Researcher: The target is a PAS domain S-box protein from Flavobacteriaceae bacterium HL-DH10.

Target sequence: MFQQDQEIFNILLETVSEGVIIADSHQRIMETNTSAETIFGYTKKEFLNKKLNYLTPSNYHTSHSLYLKKLIQIGKRRKLGKALDIFALKKNGTIFPIEVELNPFTIHNKTYVMVVFKDVSEKKRLKKT

Starting minibinder: DKVTRSDLRELANLIRSGAPPEKIRDAAQKLEEKAERSGSSRYADRFVYFVIKFVFFFLRARQ

Folding the sequences together gives this model.
């Protein structure tokens, strides 16, 4: 893996505040941007040893995996977390609300999903007050 | 023949400068075609595709 691969990804993605994670059809994390690393508290290297379901509370793992498999088969993007609360899990154990868009795509007959998300803790806190 | 770091940086600069969406889309399309002509499935080329797919998503998300 070339060092500049991460730099190129971050150069392009430095203009967005959203976290970006790319995973394969088995939920293995292939790439992340700097914002994703900051939001979850993992380094890029730590992310690459994990699957997406590790980033969700354990009680959602089965339904999350089934949903992701169906999403990949259908091949259509989905937006989650606006109407129904969706939660993620930080390295330090903090559970927080997210808004997420799941974007499946293919490269040379292999399927991946681009996960674009933002931490909406502040947004939800302001709405309660 | 191969998509370079400079190619991807130029694409990022179009986005940062607020170039028209059509110009960004055309640039991304040209890089995708360049990557396809190389025929390589090496990890570095897969990463180039990840970046290109993100640009197409970025353009849709900003609609």

Nothing here is measured in a lab; the structures and the effect of each change are computed.

Is the binder's L11Y/Y49D/R60P variant going to bind worse? Leu11 grazes the target's Leu12, Tyr49 meets its Ile107 and His108, and Arg60 lies near its like-charged Arg77.

Modeller: Yes, worse, by prediction, so we keep the starting design. No reliable pose emerges. Lost hydrophobic contact or a proline disrupting the third helix could be responsible.

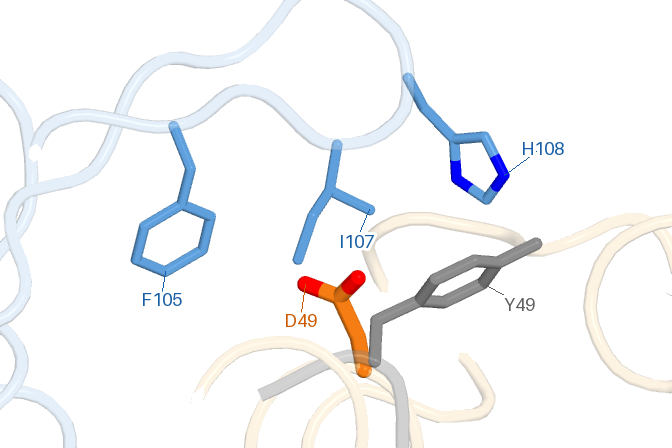
Y49D on the earlier pose, with the old side chain gray, the new one orange, and target Phe105, Ile107 and His108 blue. The close-ups each come from a single predicted structure, whose polar contacts are dashed; some don't hold up in repeat predictions, and the text doesn't count them.

Researcher: Predict the consequence of L11F/F54K. Leu11 is peripheral, while Phe54 sits among the target's Leu12, Leu13, Val16, Val20 and Met114.

Modeller: Probably weaker engagement, with no dependable pose. A charged lysine likely suits that oily pocket poorly.

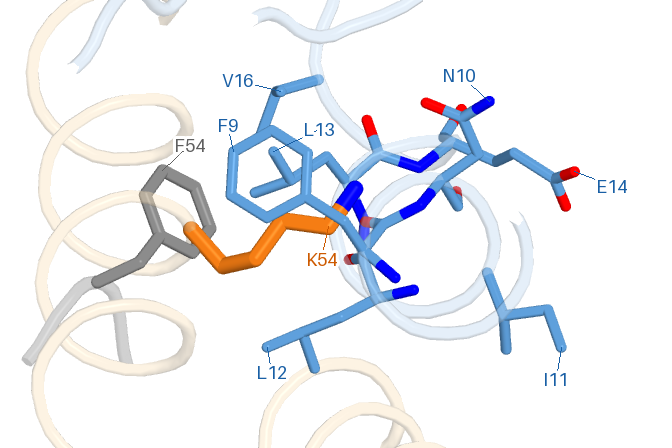
F54K on the earlier pose, near target Leu12, Leu13 and Val16.

Researcher: Does F47Y/F57W, in the third helix, weaken the interaction? Phe47 touches the target's Asp5, Phe9 and Glu31; Phe57 touches its Glu101, Asn103, Met114 and Val116.

Modeller: No, the predicted interaction tightens greatly, making this the best design so far. Tyr47 hydrogen-bonds to the target's Gln6 and Glu31, and Trp57 to its Glu101. Both rings add a donor while keeping hydrophobic contact, so either may contribute.

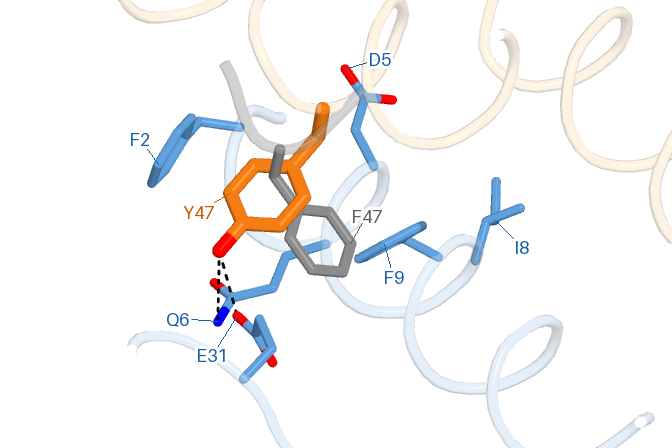
F47Y beside target Gln6, Phe9 and Glu31.

Researcher: Verdict on E36S/V51I? Glu36, in the second helix, has no lasting target contact; Val51 meets the target's Phe9 and Leu12.

Modeller: Beneficial in the prediction, and both changes carry forward. Ser36 stays off the interface, while Ile51 also reaches the target's Ile8, plausibly filling spare room.

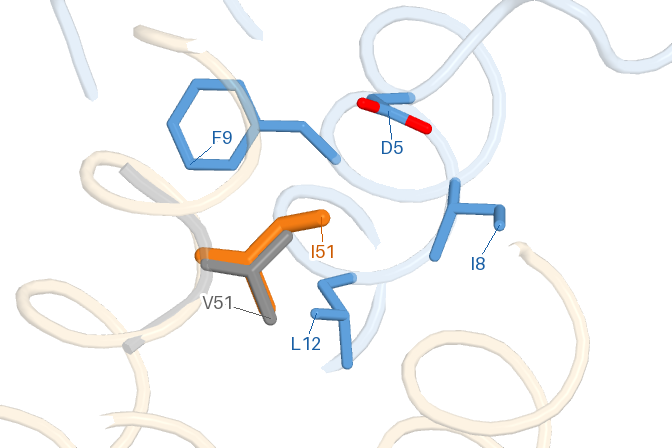
V51I with target Ile8, Phe9 and Leu12.

Researcher: Is R9Q/F50Y going to bind worse? Arg9 brushes the target's Ile8, and Phe50 nestles among its Phe9, Ile22, Met30, Phe105, Ile107 and Tyr112.

Modeller: No, about equally in the model, so neither is kept. Gln9 remains marginal. Tyr50 trades the target's Met30 and Tyr112 for Glu31, suggesting the pocket tolerates a hydroxyl.

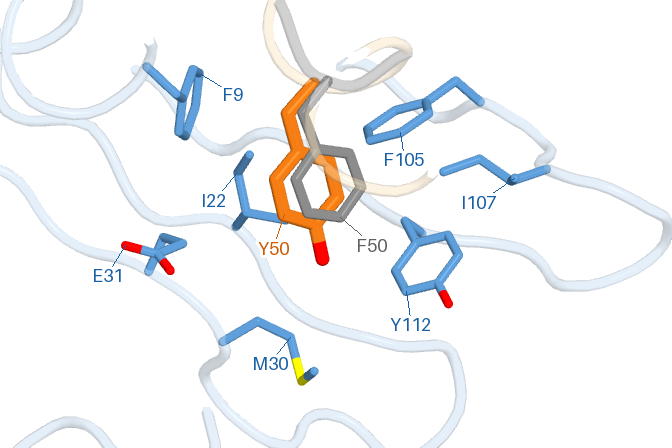
F50Y among target Phe9, Ile22, Glu31 and Phe105.

Researcher: Predict the consequence of K53R/F54L. Lys53 rests against the target's Phe105, and Phe54 against its Phe9, Leu12, Leu13, Val16 and Met114.

Modeller: Probably much weaker engagement, without a trustworthy pose. Leucine may underfill the pocket, though the arginine could also interfere.

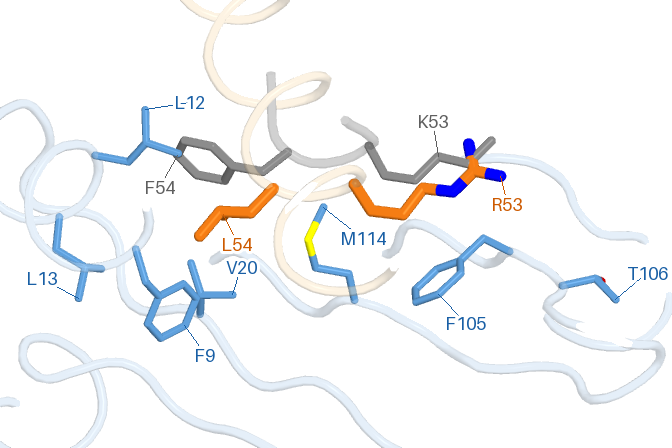
F54L and K53R near target Leu12, Leu13, Phe105 and Met114.

Researcher: Does R5M/L8Y/A44Y weaken the interaction? Arg5 skims the target's Gln4 and Ile8, Leu8 contacts its Asp5 and Ile8, and Ala44 just reaches Asp5.

Modeller: Yes, the predicted weakening is large. Met5 settles against the target's Gln4 and Ile8, Tyr8 hydrogen-bonds to its Asp5, and Tyr44 meets its Phe2. But the binder's Ile15, Arg16 and Ile51 lose contacts, so the added bulk may displace the target's helix.

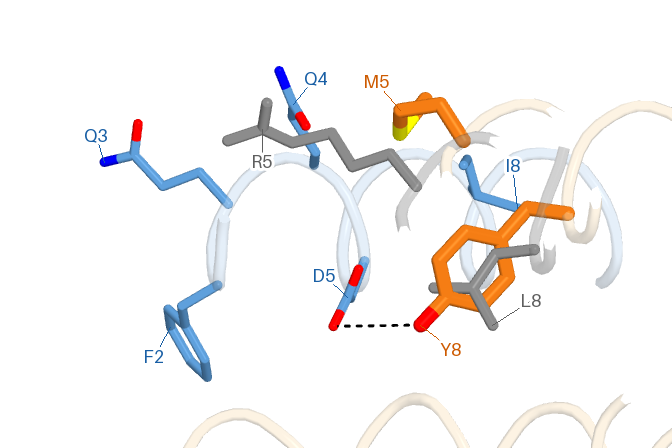
R5M and L8Y beside target Gln4, Asp5 and Ile8.

Researcher: Verdict on R42E/F50Y? Arg42 has no persistent target contact, and Phe50 occupies its hydrophobic pocket.

Modeller: Neutral, as computed, so neither is kept. Glu42 reaches the target's Ile107, His108 and Lys110 and hydrogen-bonds to its Tyr112, while Tyr50 makes the same trade as before. The extra contacts bring no clear gain.

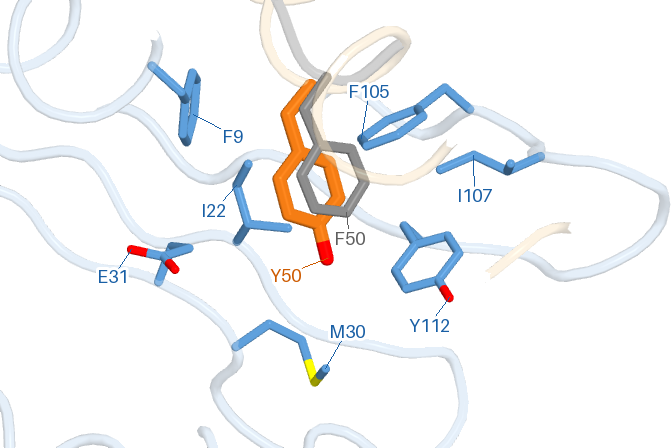
F50Y with target Met30, Glu31, Ile107 and Tyr112.

Researcher: Is I15F/Y47A going to bind worse? Ile15 touches the target's Leu12 and Thr15; Tyr47 covers its Asp5, Gln6 and Phe9 and hydrogen-bonds to Glu31.

Modeller: Yes, far worse in the prediction. Phe15 keeps the same neighbours, but Ala47 reaches only the target's Met1. Losing the ring and its hydroxyl is the likelier cause.

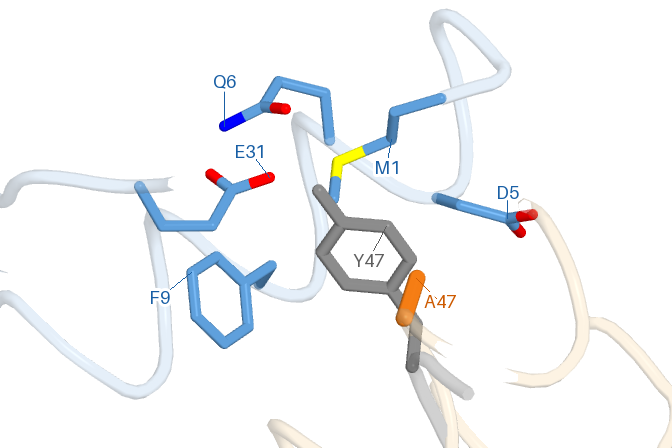
Y47A near target Met1, Gln6, Phe9 and Glu31.

Researcher: Predict the consequence of L8V/F50L. Leu8 meets the target's Asp5 and Ile8; Phe50 spans the pocket between its Phe9 and Tyr112.

Modeller: Probably much weaker engagement. Val8 loses the target's Asp5, and Leu50 loses its Ile22, Met30 and Tyr112. The smaller side chains presumably leave gaps.

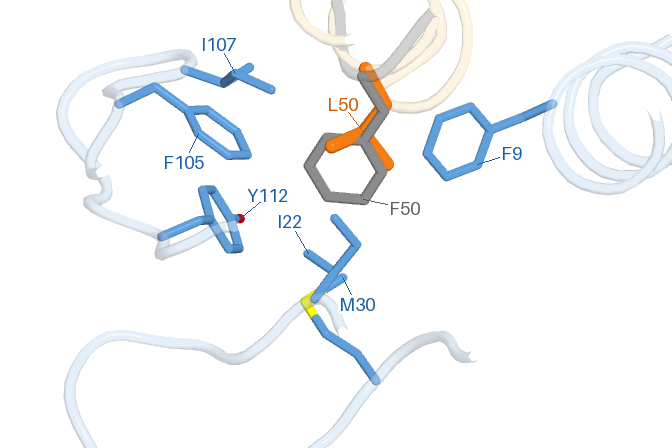
F50L among target Phe9, Ile22, Met30 and Tyr112.

Researcher: Does R9Y/R16T, in the first helix, weaken the interaction? Arg9 grazes the target's Ile8, and Arg16 lies against its Ile11.

Modeller: No, the modelled interaction is essentially unaffected, and neither is kept. Tyr9 leans on the target's Ile8, while Thr16 only brushes its Ile11 and Thr15. These edge positions seem permissive.

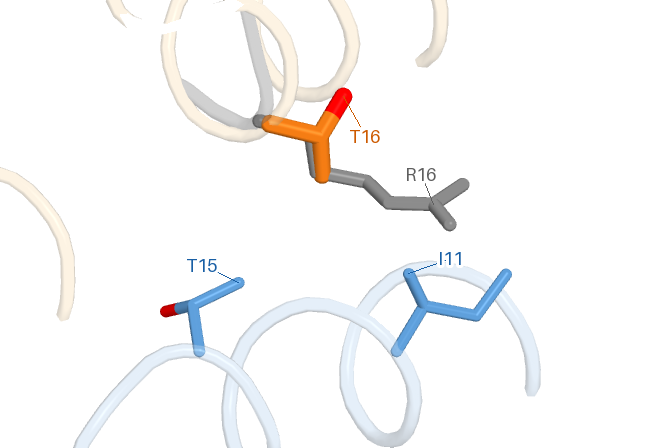
R16T beside target Ile11 and Thr15.

Researcher: Verdict on S40N/Y47H/W57K? The backbone of loop residue Ser40 hydrogen-bonds to the target's His108. Tyr47 bonds to its Glu31, and Trp57 to its Glu101 while covering Val16, Met114 and Val116.

Modeller: Strongly detrimental, by prediction, with no credible pose. Giving up both large rings probably removes too much hydrophobic surface.

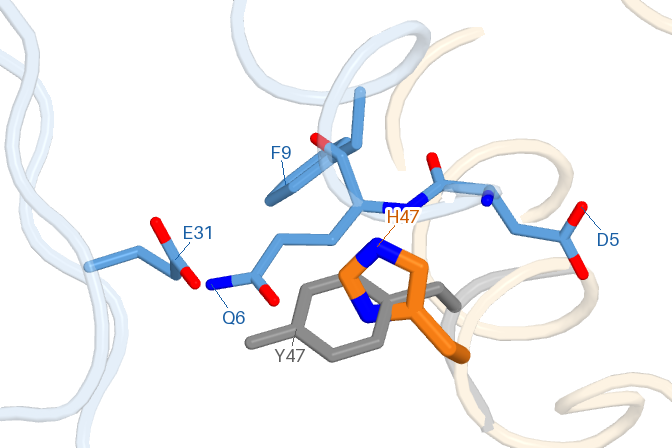
Y47H on the earlier pose, near target Gln6, Phe9 and Glu31.

Researcher: Is R42E/Y43E/K53A going to bind worse? Neither Arg42 nor Tyr43 holds a steady contact, and Lys53 touches the target's Phe105.

Modeller: No, it is predicted to bind better and becomes the best design so far. Glu42 again reaches the target's Lys110 and hydrogen-bonds to its Tyr112, Glu43 stays free, and Ala53 retains the Phe105 contact. Less positive charge near the target's Lys110 may help, but R42E gave no gain alongside F50Y, so the credit is unsettled.

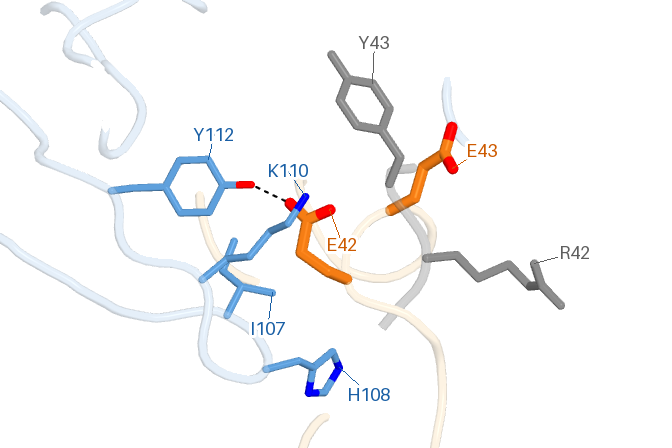
R42E and Y43E, with the old binder laid onto the new pose, near target His108, Lys110 and Tyr112.

Researcher: Predict the consequence of Y47A/F54V. Tyr47 bonds to the target's Gln6 and Glu31, and Phe54 fills the pocket by its Leu12 and Met114.

Modeller: Probably much weaker engagement, and the placement becomes uncertain. Both sites likely end up underfilled.

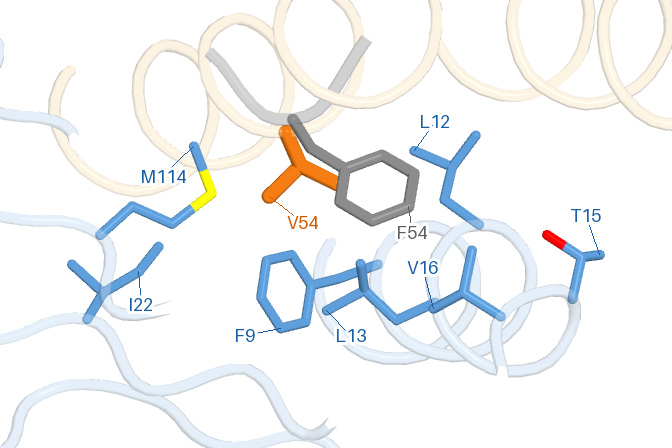
F54V near target Leu12, Leu13, Val16 and Met114.

Researcher: Does L8W/F54W weaken the interaction? Leu8 contacts the target's Asp5 and Ile8; Phe54 contacts its Phe9, Leu12, Leu13, Val16 and Met114.

Modeller: Yes, sharply, according to the prediction. Trp8 loses the target's Ile8, Trp54 loses its Phe9, and the binder's Ala12 and Arg16 also lose contacts. Either ring may be too large.

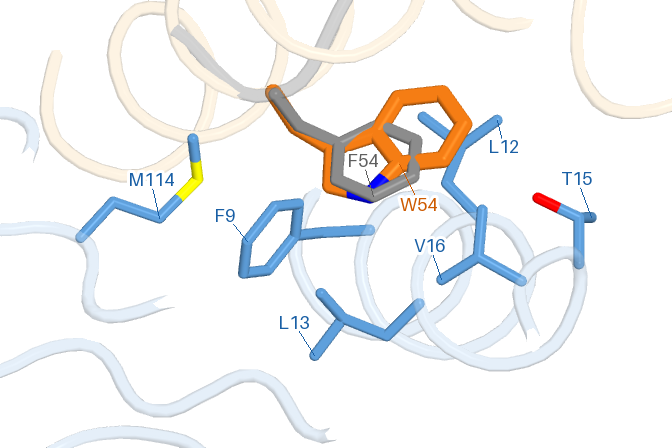
F54W among target Phe9, Leu12, Val16 and Met114.

Researcher: Verdict on S40R/F58Y? Ser40 bonds to the target's His108 through its backbone, and Phe58 rests on the target's Val16.

Modeller: Neutral in the model, so neither is kept. Both contacts survive, as one might expect when the backbone bond and the ring remain available.

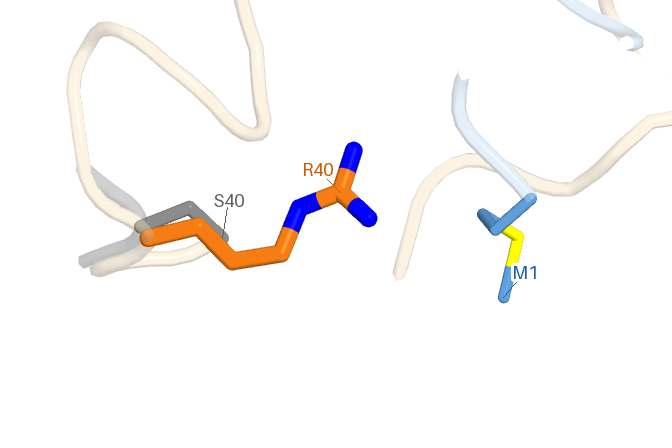
S40R shown with target Met1.

Researcher: Is I15A/R60Y going to bind worse? Ile15 touches the target's Leu12. Arg60, though near its Arg77, now forms a salt bridge with Glu101 and a hydrogen bond with Asn103.

Modeller: Yes, predicted binding is far worse. Ala15 hardly reaches the target's Leu12, and Tyr60 has no stable partner. Either loss could explain it.

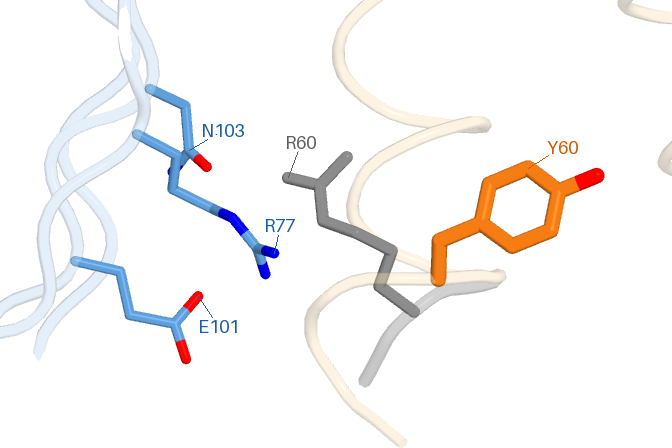
R60Y near target Arg77, Glu101 and Asn103.

Researcher: Predict the consequence of R5L/D45L. Arg5 hydrogen-bonds to the target's Gln4, and Asp45 to its His108.

Modeller: Probably stronger engagement, giving a new best design so far. Leu5 lies against the target's Met1 and Gln4, while Leu45 only skims its His108. Both hydrogen bonds disappear, so the contacts do not readily explain the gain.

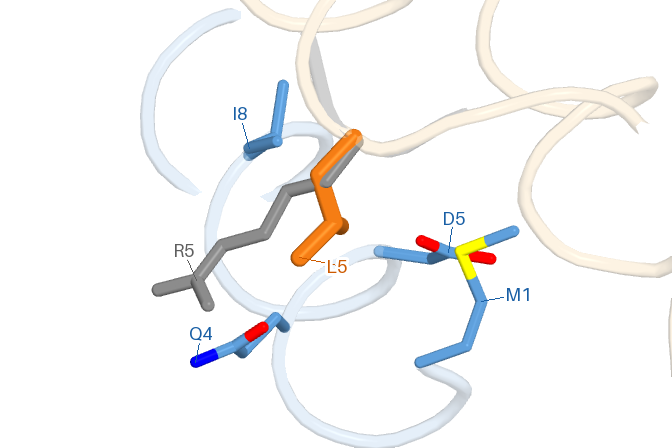
R5L beside target Met1 and Gln4.

Researcher: Does Y47H/I51Y weaken the interaction? Tyr47 touches the target's Asp5, Gln6, Phe9 and Glu31; Ile51 touches its Ile8, Phe9 and Leu12.

Modeller: Yes, the predicted interaction weakens greatly. His47 keeps only the target's Glu31, still hydrogen-bonded, and Tyr51 only its Leu12. Both lose the target's Phe9, suggesting a poorer hydrophobic fit.

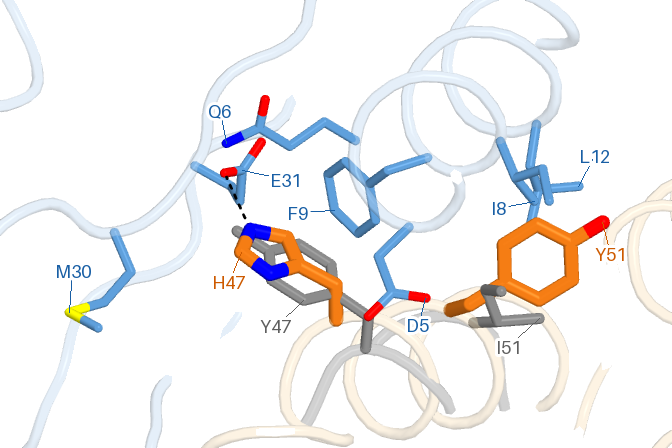
Y47H and I51Y near target Ile8, Phe9, Leu12 and Glu31.

Researcher: Which design is best overall?

Modeller: The one carrying R5L/E36S/R42E/Y43E/D45L/F47Y/V51I/K53A/F57W, which is predicted to bind far better than the start.

Final sequence: DKVTLSDLRELANLIRSGAPPEKIRDAAQKLEEKASRSGSSEEALRYVYFIIAFVFWFLRARQ

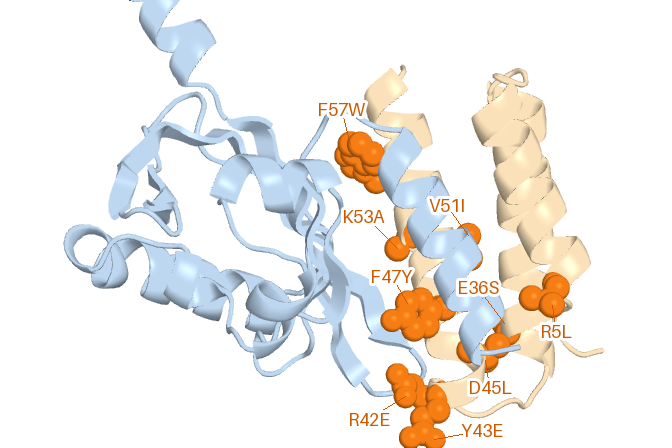
The final complex, with the target pale blue, the binder pale orange and the changed side chains as orange spheres.

Researcher: What does this target want from a binder?

Modeller: Changes always came in groups, so individual preferences are inferred. The predictions favor a third helix presenting Phe50 or Tyr50, Ile51 and Phe54 to the hydrophobic surface around the target's Phe9, Leu12, Ile22 and Met114. Flanking them, rings that donate hydrogen bonds suit the mixed oily and polar edges: Tyr47 for the target's Gln6 and Glu31, and Trp57 for its Glu101.

They also favor keeping the binder's Arg60 near the target's Glu101, and medium aliphatic side chains, Leu8 and Ile15, against the target's Ile8 and Leu12. Glu42 plausibly complements the target's Lys110, while binder positions 9, 16 and 58 tolerate the replacements tried.

Avoid shrinking the rings at binder positions 47, 50 and 54, replacing Phe54 or Trp57 with lysine, or crowding positions 8, 51 and 54 with larger rings. Close fit appears to matter more than simply adding hydrogen bonds.